# Shaping an antibody against a Xenorhabdus DUF551 protein

The surface this antibody Fv covers belongs to a DUF551 domain-containing protein from Xenorhabdus. It spans two loops, neighboring strands and a bit of helix, where negatively charged aspartates sit among tyrosines, isoleucines and leucines.

Target sequence: MDWIKCSDRLPDIYADILFVRNGCNDVHTGYLSDILDVFYSYSDDGLFDIECITHWMELPEPPTGE

Starting antibody: VH: QVQLVQSGAEVKKPGASVKVSCKAFGYTYTNYAIHWVRQAPGQGLEWVGWITPSNGNTNYAQKFQGRVTMTRDTSISTAYMELSRLRSDDTAVYYCARNRGYDVPDFIWGQGTMVTVSS VL: DIQMTQSPSSVSASVGDRVTIACRASESVYYLLNWYQQRPGKAPQLLIYAASSLQSGVPSRFSGSGSGTDFTLTINSLQPEDFATYYCQQHYGKQLTFGGGTKLEIK

Computed backbone of the complex, before any changes:
């Protein structure tokens, strides 16, 4: 799995993803809204302007086995 | 040139289902969600839900969960909303709408489809 | 779902009046609040987005304020073309909801 630069390609609207903010190593789970240019973070229950987000990736598959 | 065109008016009896179509022209269909909003005569706007054409994911307003199904056919740039177990208070104009783009916080609206539910 | 409560449900006013319309959310929607104008037989048109930002082509007599749960739309110096129904709308999370609307009528 590779991080995708937002400058290269934005995620699908409403797709659940991982994303990171400029200048931070914190990884958020959330999605890109189709209105008002914001990412919503489930992790922080908060909003980030699209300009603050640098990279995203698809959620990893859940582990298999037990 | 960008527009959403909906199917024609429907008259239904209580207990039936209705399926409304929304065809997109003049832009890339798969990039943005298609929202469905209804308005009963003389009443306010009510969001029904959305579908993301790229993957078919949906989200429905709690009021409609279990009665609404949204689908799409990307080969013909068309979204569908089906509402089942119709009752008289489902009588409304049903609109589809799409965000113009995330840089432009406005919707492009379809012309609306009148659905009348009467016994 | 987030409930949007709009008040008043209707208002009568004269040309030149100042009108204020309130919208309250059942939980914080931050600044993700829009205002729409709808004339009879027409689709809604966006006036204000992000609580206070004026959409292109909208007259400066319209203004919006608020954040979190409490929002207002103000029309200064009401004009004849402003008689319409006004809706607030939030897009917090993966859902939208609209206020019940405020019908603005000429006295």
């Amino acid at each position: 799995m590779d991080w995708i630069k937002c400058s290269d390609r934005l995620p699908d609207i409403y797709a659940d993803i991982l994303f990171v903010r400029n200048g931070c190593n914190d990884v958020h789970t959330g999605y890109l809204s189709d209105i008002l240019d914001v990412f919503y973070s489930y992790s922080d229950d908060g909003l980030f302007d699209i300009e603050c987000i640098t990279h995203w990736m698809e959620l990893p598959e859940p582990p298999t086995g037990e | 040139q960008v527009q959403l065109v909906q199917s024609g008016a429907e008259v239904k009896k209580p207990g039936a289902s209705v399926k409304v179509s929304c065809k997109a022209f003049g832009y890339t269909y798969t990039n943005y969600a298609i929202h469905w909003v209804r308005q009963a005569p003389g009443q306010g706007l009510e969001w029904v839900g959305w579908i993301t054409p790229s993957n078919g994911n949906t989200n429905y307003a709690q009021k409609f969960q279990g009665r609404v199904t949204m689908t799409r056919d990307t080969s013909i740039s068309t979204a569908y909303m089906e509402l089942s177990r119709l009752r008289s208070d489902d009588t409304a104009v049903y609109y589809c709408a799409r965000n113009r783009g995330y840089d432009v916080p406005d919707f492009i609206w379809g012309q609306g489809t009148m659905v009348t539910v009467s016994s | 779902d987030i409930q949007m409560t709009q008040s008043p449900s209707s208002v009568s006013a004269s040309v030149g009046d100042r009108v204020t319309i309130a919208c309250r959310a059942s939980e914080s929607v931050y600044y993700l609040l829009n205002w729409y104008q709808q004339r009879p037989g027409k689709a809604p048109q966006l006036l204000i987005y992000a609580a206070s930002s004026l959409q292109s082509g909208v007259p400066s007599r319209f203004s919006g304020s608020g954040s979190g749960t409490d929002f207002t739309l103000t029309i200064n110096s009401l004009q004849p073309e402003d008689f319409a129904t006004y809706y607030c709308q939030q897009h917090y999370g993966k859902q939208l909801t609209f206020g019940g609307g405020t019908k603005l009528e000429i006295k």

HC and LC mark the antibody's heavy and light chains, each numbered sequentially. Every effect here is judged from computed structures and their predicted interfaces, with nothing measured in a lab.

The starting antibody has no reliable predicted position on the target. Each step makes one or more swaps in the current lead, the best design so far.

## Step 1: HC Tyr102Asn + HC Asp103Lys + LC Leu96His

The modelled interface improves, and this design becomes the current lead. In CDR-H3, HC Lys103 rests against target Asp37, while HC Asn102 makes no consistent contact. LC His96, in CDR-L3, grazes target Tyr14 and Ile35. Trading a negative charge for a positive one plausibly suits this acidic loop, though no single swap can take the credit.

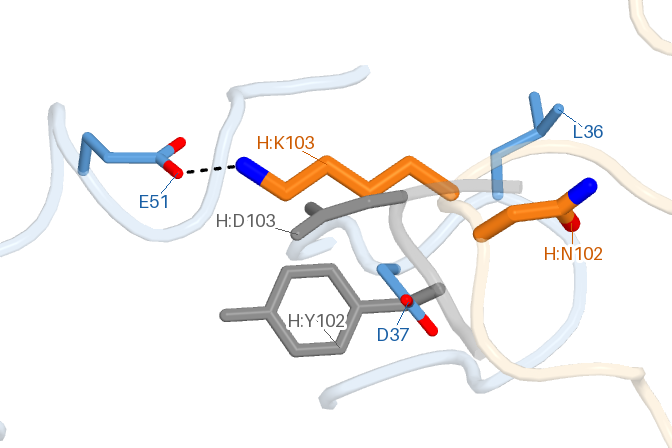
HC Asp103Lys + HC Tyr102Asn near target Leu36, Asp37 and Glu51, with the old binder overlaid on the new pose (old side chains gray, new orange, target blue). The close-ups each come from a single predicted structure, whose polar contacts are dashed; a bond that most other predictions lack is treated as absent in the text.

## Step 2: HC Thr52Trp + LC Tyr30Arg

With this pair, the modelled interface deteriorates. In the lead, HC Thr52 of CDR-H2 lies against target Ile13 and Tyr14, and LC Tyr30 of CDR-L1 brushes target Asp45. The variant cannot be placed reliably. Tryptophan may be too bulky here, but either swap could be responsible.

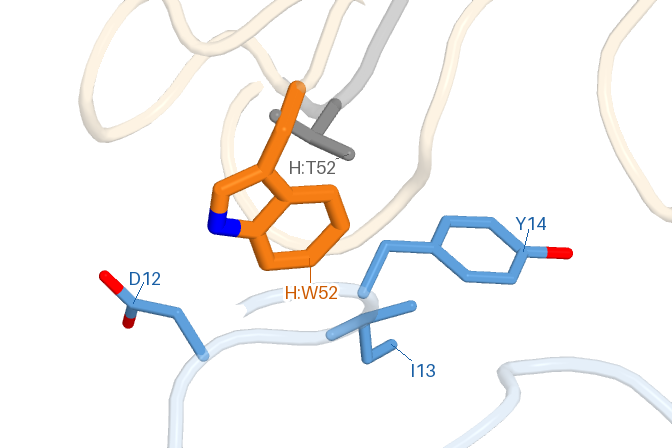
HC Thr52Trp beside target Asp12, Ile13 and Tyr14.

## Step 3: HC His35Ile

The modelled interface deteriorates sharply, and the antibody's position becomes uncertain. HC His35, in CDR-H1, has no stable target contact, so lost contacts cannot explain this. It may instead support the antibody's own loops.

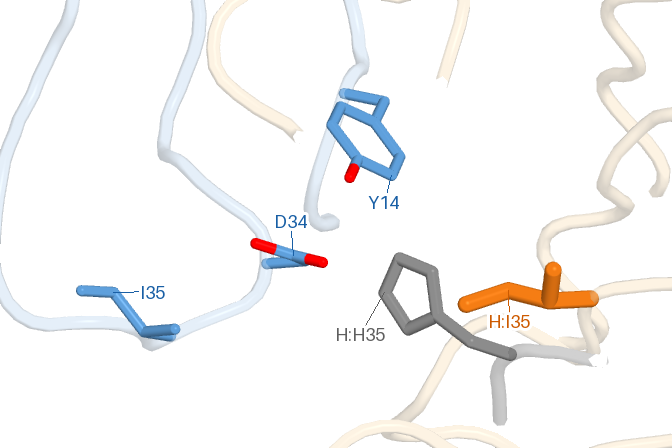
HC His35Ile with target Tyr14, Asp34 and Ile35.

## Step 4: HC Thr52Asn + HC Phe107Ala + LC His96Ser

These swaps worsen the modelled interface, leaving no dependable pose. They replace the threonine against target Ile13 and Tyr14 and remove two rings that skim target Ile35, HC Phe107 in CDR-H3 and LC His96. The smaller alanine and serine may leave gaps.

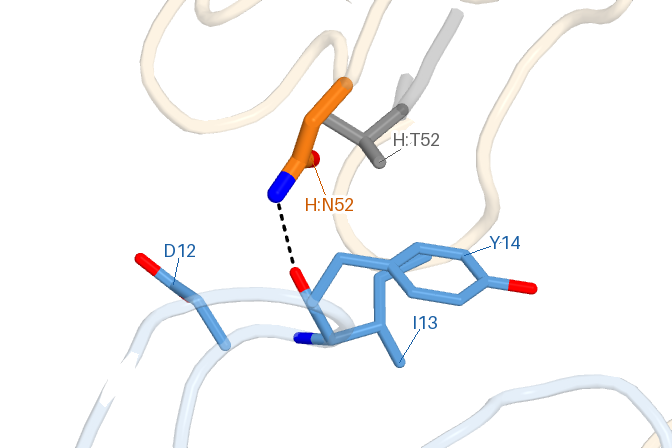
HC Thr52Asn beside target Asp12, Ile13 and Tyr14.

## Step 5: LC Tyr30Leu

This swap improves the modelled interface and is carried forward. Where tyrosine only brushed target Asp45, leucine nestles against both Asp45 and Leu47. A compact hydrophobic side chain seems to fit this strand better than a long aromatic one.

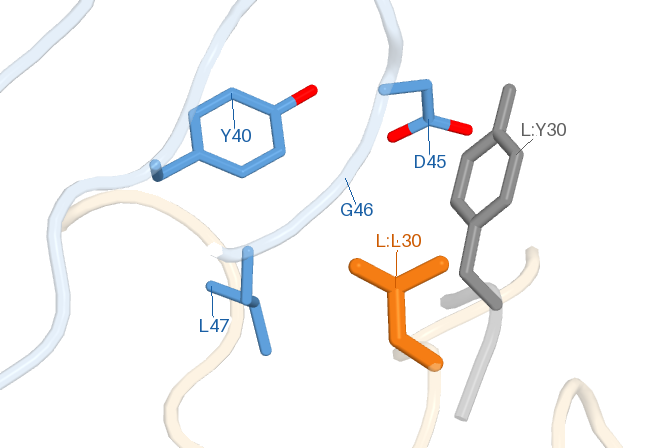
LC Tyr30Leu with target Tyr40, Asp45, Gly46 and Leu47.

## Step 6: HC Pro105Tyr + LC Tyr92Gln

A large deterioration of the modelled interface follows. In CDR-H3, HC Tyr105 keeps proline's contact with target Ile35 and adds Leu36. In CDR-L3, LC Gln92 still meets target Tyr40 but loses tyrosine's hydrogen bonds to Tyr40 and Asp45. Extra packing around target Ile35 and Leu36 apparently fails to compensate.

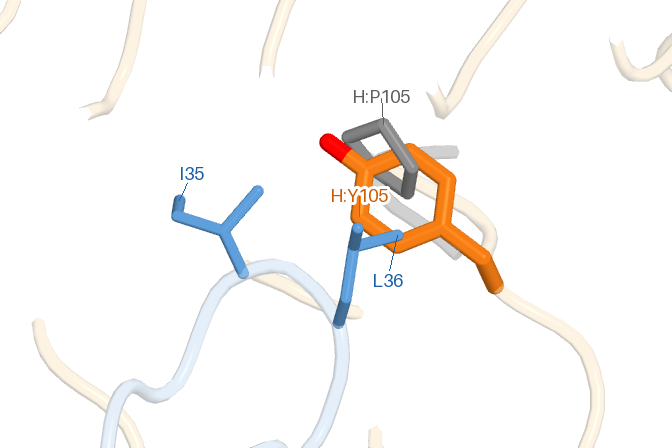
HC Pro105Tyr near target Ile35 and Leu36, with the old binder overlaid on the new pose.

## Step 7: HC Asn55Ser + HC Lys103Val

The modelled interface deteriorates. HC Ser55, in CDR-H2, preserves asparagine's hydrogen bond to target Asp12. HC Val103, however, hardly reaches target Asp37 and lacks the backbone hydrogen bond to target Leu36 that lysine makes in the current lead. HC Pro105 also leaves target Ile35, suggesting a looser CDR-H3 despite contacts gained elsewhere.

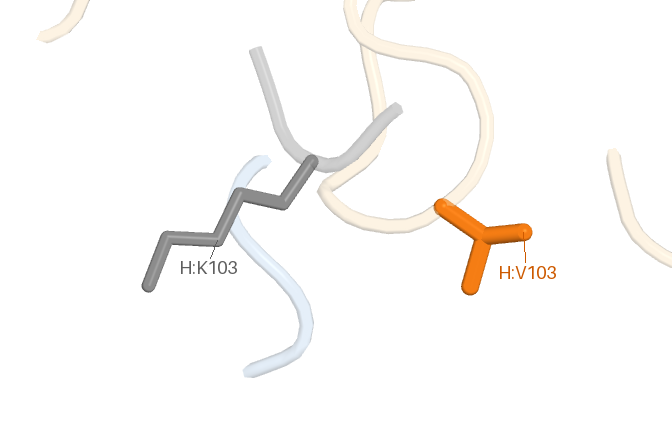
HC Lys103Val, with the old binder overlaid on the new pose.

## Step 8: HC Ser54Asn + HC Lys103Val + LC His91Asn

The result is a poorer modelled interface. HC position 54, in CDR-H2, still just grazes target Asp12. This time HC Val103 keeps the backbone bond and lies against target Leu36 and Asp37, so valine need not break that bond. Losing the positive charge is a possible cost in both cases. In CDR-L3, LC Asn91 retains target Ile35 but gives up Leu36, and LC Gly93 loses its backbone hydrogen bond to target Tyr31.

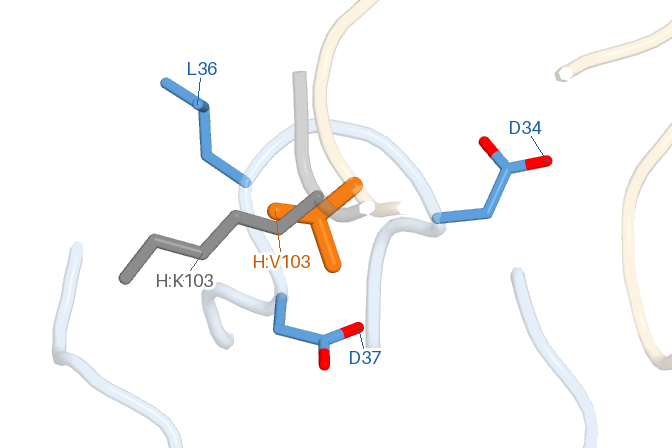
HC Lys103Val with target Asp34, Leu36 and Asp37.

## Step 9: HC Ser54Thr + HC Pro105Lys + LC Tyr49Phe

Here the modelled interface deteriorates. HC Thr54 gains a hydrogen bond to target Asp12, and HC Lys105 trades proline's packing against target Ile35 for contact with Leu36 and a hydrogen bond to its backbone. Framework residue LC Phe49 meets target Leu36 as tyrosine did. The contacts offer no clear explanation, though proline's rigidity may matter.

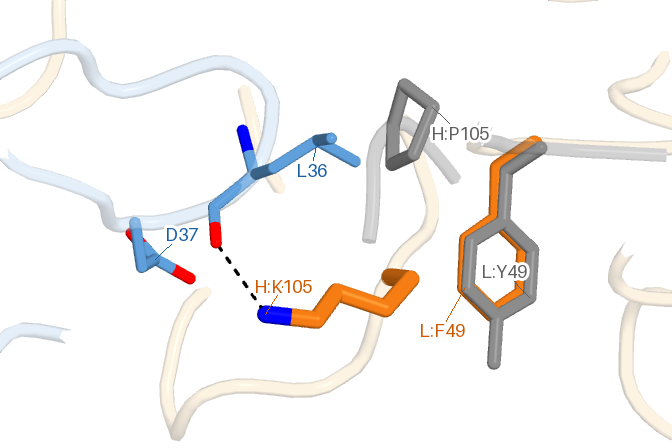
HC Pro105Lys + LC Tyr49Phe near target Leu36 and Asp37, with the old binder overlaid on the new pose.

## Step 10: HC Asn31Tyr + LC Tyr92Asn

The modelled interface becomes much worse, with no trustworthy placement. In the lead, HC Asn31 of CDR-H1 sits against target Ile13, and LC Tyr92 bonds to target Tyr40 and Asp45. Asparagine may be too short to span that pair, while the new tyrosine could crowd target Ile13.

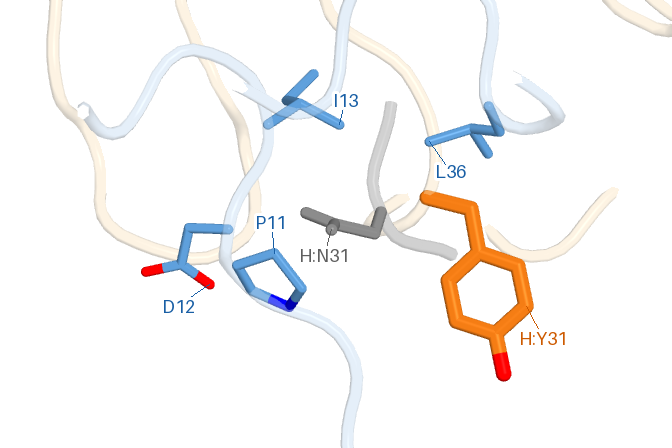
HC Asn31Tyr with target Pro11, Asp12, Ile13 and Leu36.

## Step 11: HC Phe107Leu + LC Tyr92Met

Together these swaps degrade the modelled interface severely. HC Leu107 loses a faint contact with target Ile35. LC Met92 stays against target Tyr40 but makes neither of tyrosine's hydrogen bonds. As in step 6, losing this contact with target Asp45 is a likely cost, even though HC Lys103 gains a salt bridge to target Glu51.

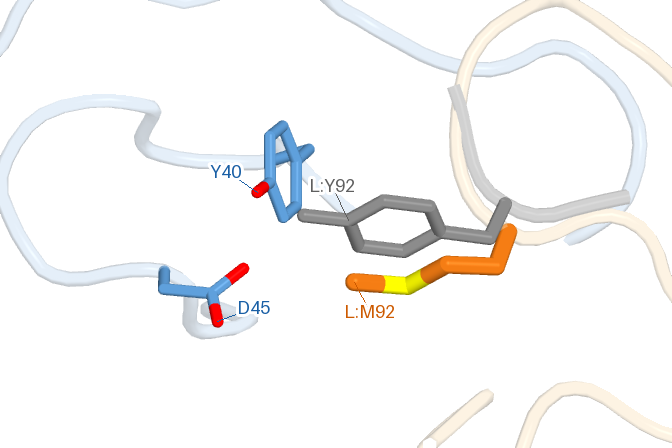
LC Tyr92Met beside target Tyr40 and Asp45.

## Step 12: HC Val104Met + LC Tyr49Phe + LC Lys94Phe

The modelled interface deteriorates greatly, and the pose is unresolved. In the lead, HC Val104 of CDR-H3 has no regular target contact, and LC Tyr49 meets target Leu36. LC Lys94, in CDR-L3, lies against target Tyr14 and Tyr31, bonds to the Tyr14 backbone and forms a salt bridge with Asp16. Phenylalanine can make neither polar interaction, so it is the main suspect.

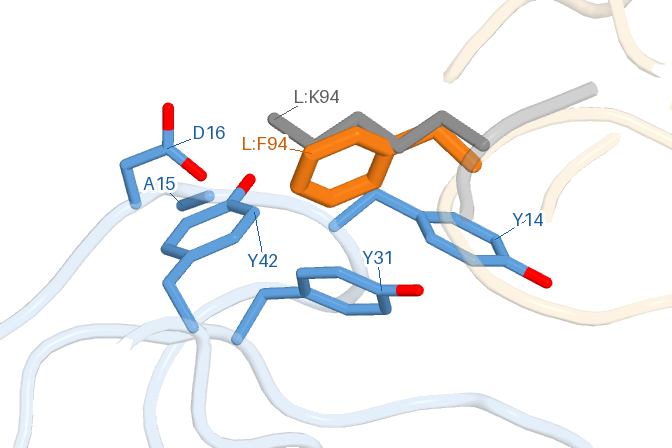
LC Lys94Phe overlaid on the earlier pose, with target Tyr14, Ala15, Asp16, Tyr31 and Tyr42.

## Step 13: HC Lys103Val + LC Tyr92Arg + LC Lys94Tyr

This trio gives a far poorer modelled interface and no credible pose. It replaces the partners of target Asp37, Asp45 and Asp16 all at once. Arginine could in principle pair with target Asp45, but its effect cannot be separated from the loss of both lysines.

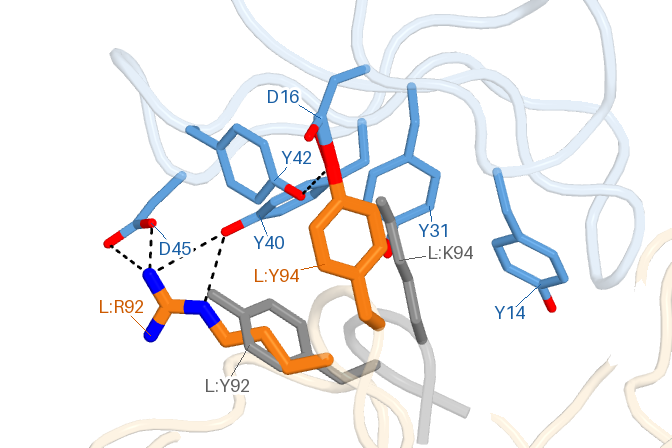
LC Lys94Tyr + LC Tyr92Arg with target Tyr14, Asp16, Tyr31, Tyr40, Tyr42 and Asp45.

## Step 14: LC Leu30Val + LC Tyr49Phe

The modelled interface deteriorates steeply. LC Val30 loses leucine's contacts with target Asp45 and Leu47, while LC Phe49 stays against target Leu36. Valine's shorter reach is the likelier cause, although the missing tyrosine hydroxyl may contribute.

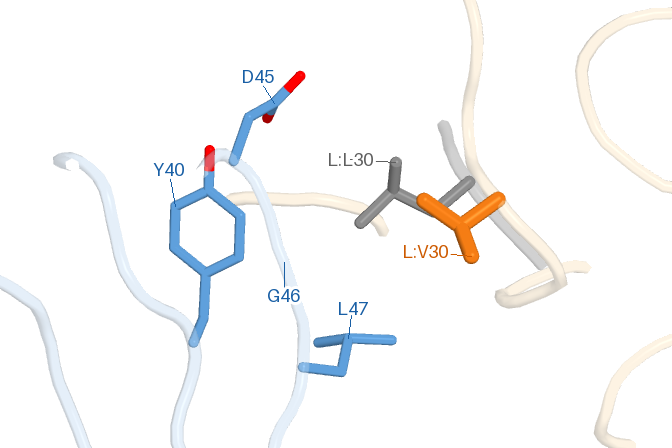
LC Leu30Val with target Tyr40, Asp45, Gly46 and Leu47.

## Step 15: HC Trp50Met + LC Tyr92Lys

The modelled interface improves, and both swaps join the current lead. In CDR-H2, HC Met50 takes over tryptophan's packing against target Tyr14. LC Lys92 remains against target Tyr40 and exchanges tyrosine's hydrogen bonds for a salt bridge to Asp45, although LC Leu30 slips off that aspartate. Lysine's long stem and charged tip plausibly cover both of tyrosine's roles, but the methionine may share the credit.

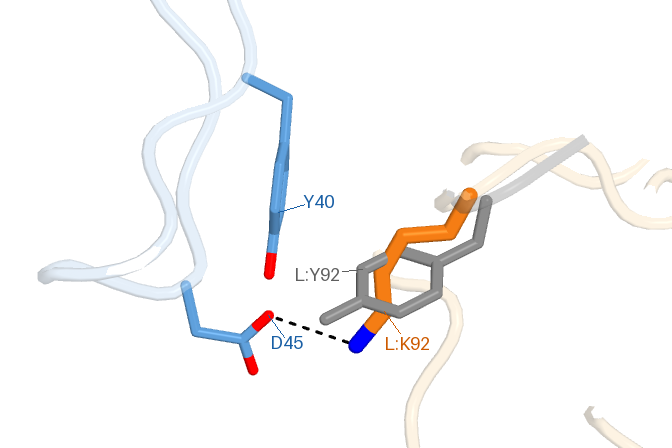
LC Tyr92Lys beside target Tyr40 and Asp45.

## Step 16: HC Ser54Gly + LC Gly93Leu

These swaps improve the modelled interface and are kept. HC Gly54 gives up a marginal contact with target Asp12. LC Leu93 preserves glycine's backbone hydrogen bond to target Tyr31 and adds packing against Tyr40 and Tyr42. Covering those rings probably helps, though the swap is not tested alone. LC Leu30 also regains target Asp45, and the LC Lys94 backbone bonds to target Tyr31.

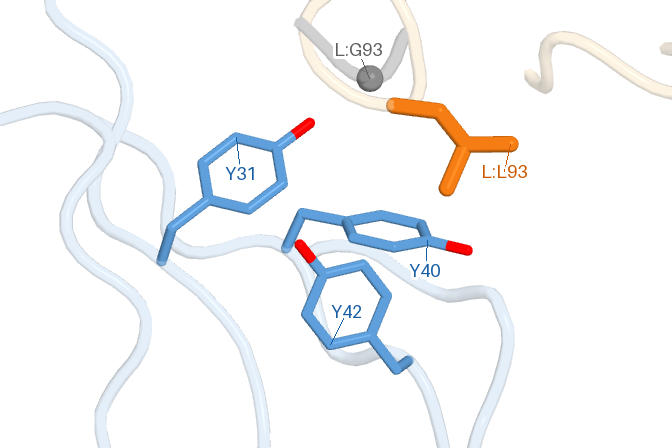
LC Gly93Leu with target Tyr31, Tyr40 and Tyr42.

## What this target wants from a binder

The best design comes from step 16, with a confidently predicted interface far better than the start's. It carries HC Trp50Met + Ser54Gly + Tyr102Asn + Asp103Lys and LC Tyr30Leu + Tyr92Lys + Gly93Leu + Leu96His.

Final antibody: VH: QVQLVQSGAEVKKPGASVKVSCKAFGYTYTNYAIHWVRQAPGQGLEWVGMITPGNGNTNYAQKFQGRVTMTRDTSISTAYMELSRLRSDDTAVYYCARNRGNKVPDFIWGQGTMVTVSS VL: DIQMTQSPSSVSASVGDRVTIACRASESVLYLLNWYQQRPGKAPQLLIYAASSLQSGVPSRFSGSGSGTDFTLTINSLQPEDFATYYCQQHKLKQHTFGGGTKLEIK

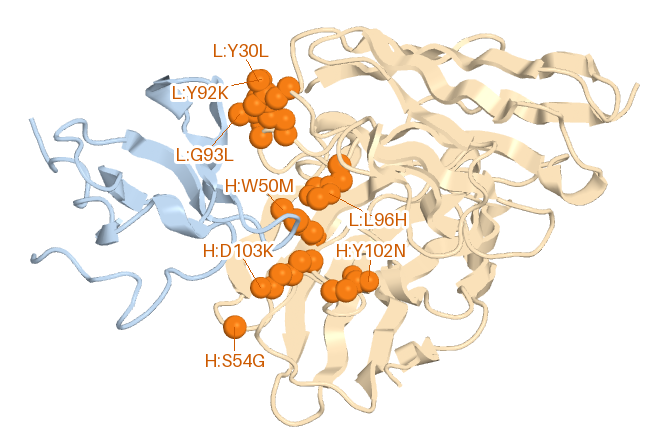
The final complex, with the target pale blue, the antibody pale orange and side chains changed from the start as orange spheres.

The predictions favor lysines facing the target's aspartates: HC Lys103 at Asp37, LC Lys92 at Asp45 and LC Lys94 at Asp16. Around them, they favor hydrophobic packing, with LC Leu30 on target Leu47, LC Leu93 on target Tyr40 and Tyr42, and HC Met50 on target Tyr14. HC Pro105 and LC His91 cover target Ile35, LC Tyr49 covers target Leu36, and the small HC Thr52 meets target Ile13.

They argue most directly against isoleucine at HC 35. Combined swaps also suggest avoiding valine at LC 30 or HC 103, aromatics at LC 94, replacements for HC Thr52 or Pro105, and LC 92 side chains that abandon target Asp45. Extra contacts alone do not ensure a better modelled interface; the favored design pairs up charges while keeping the packing around them.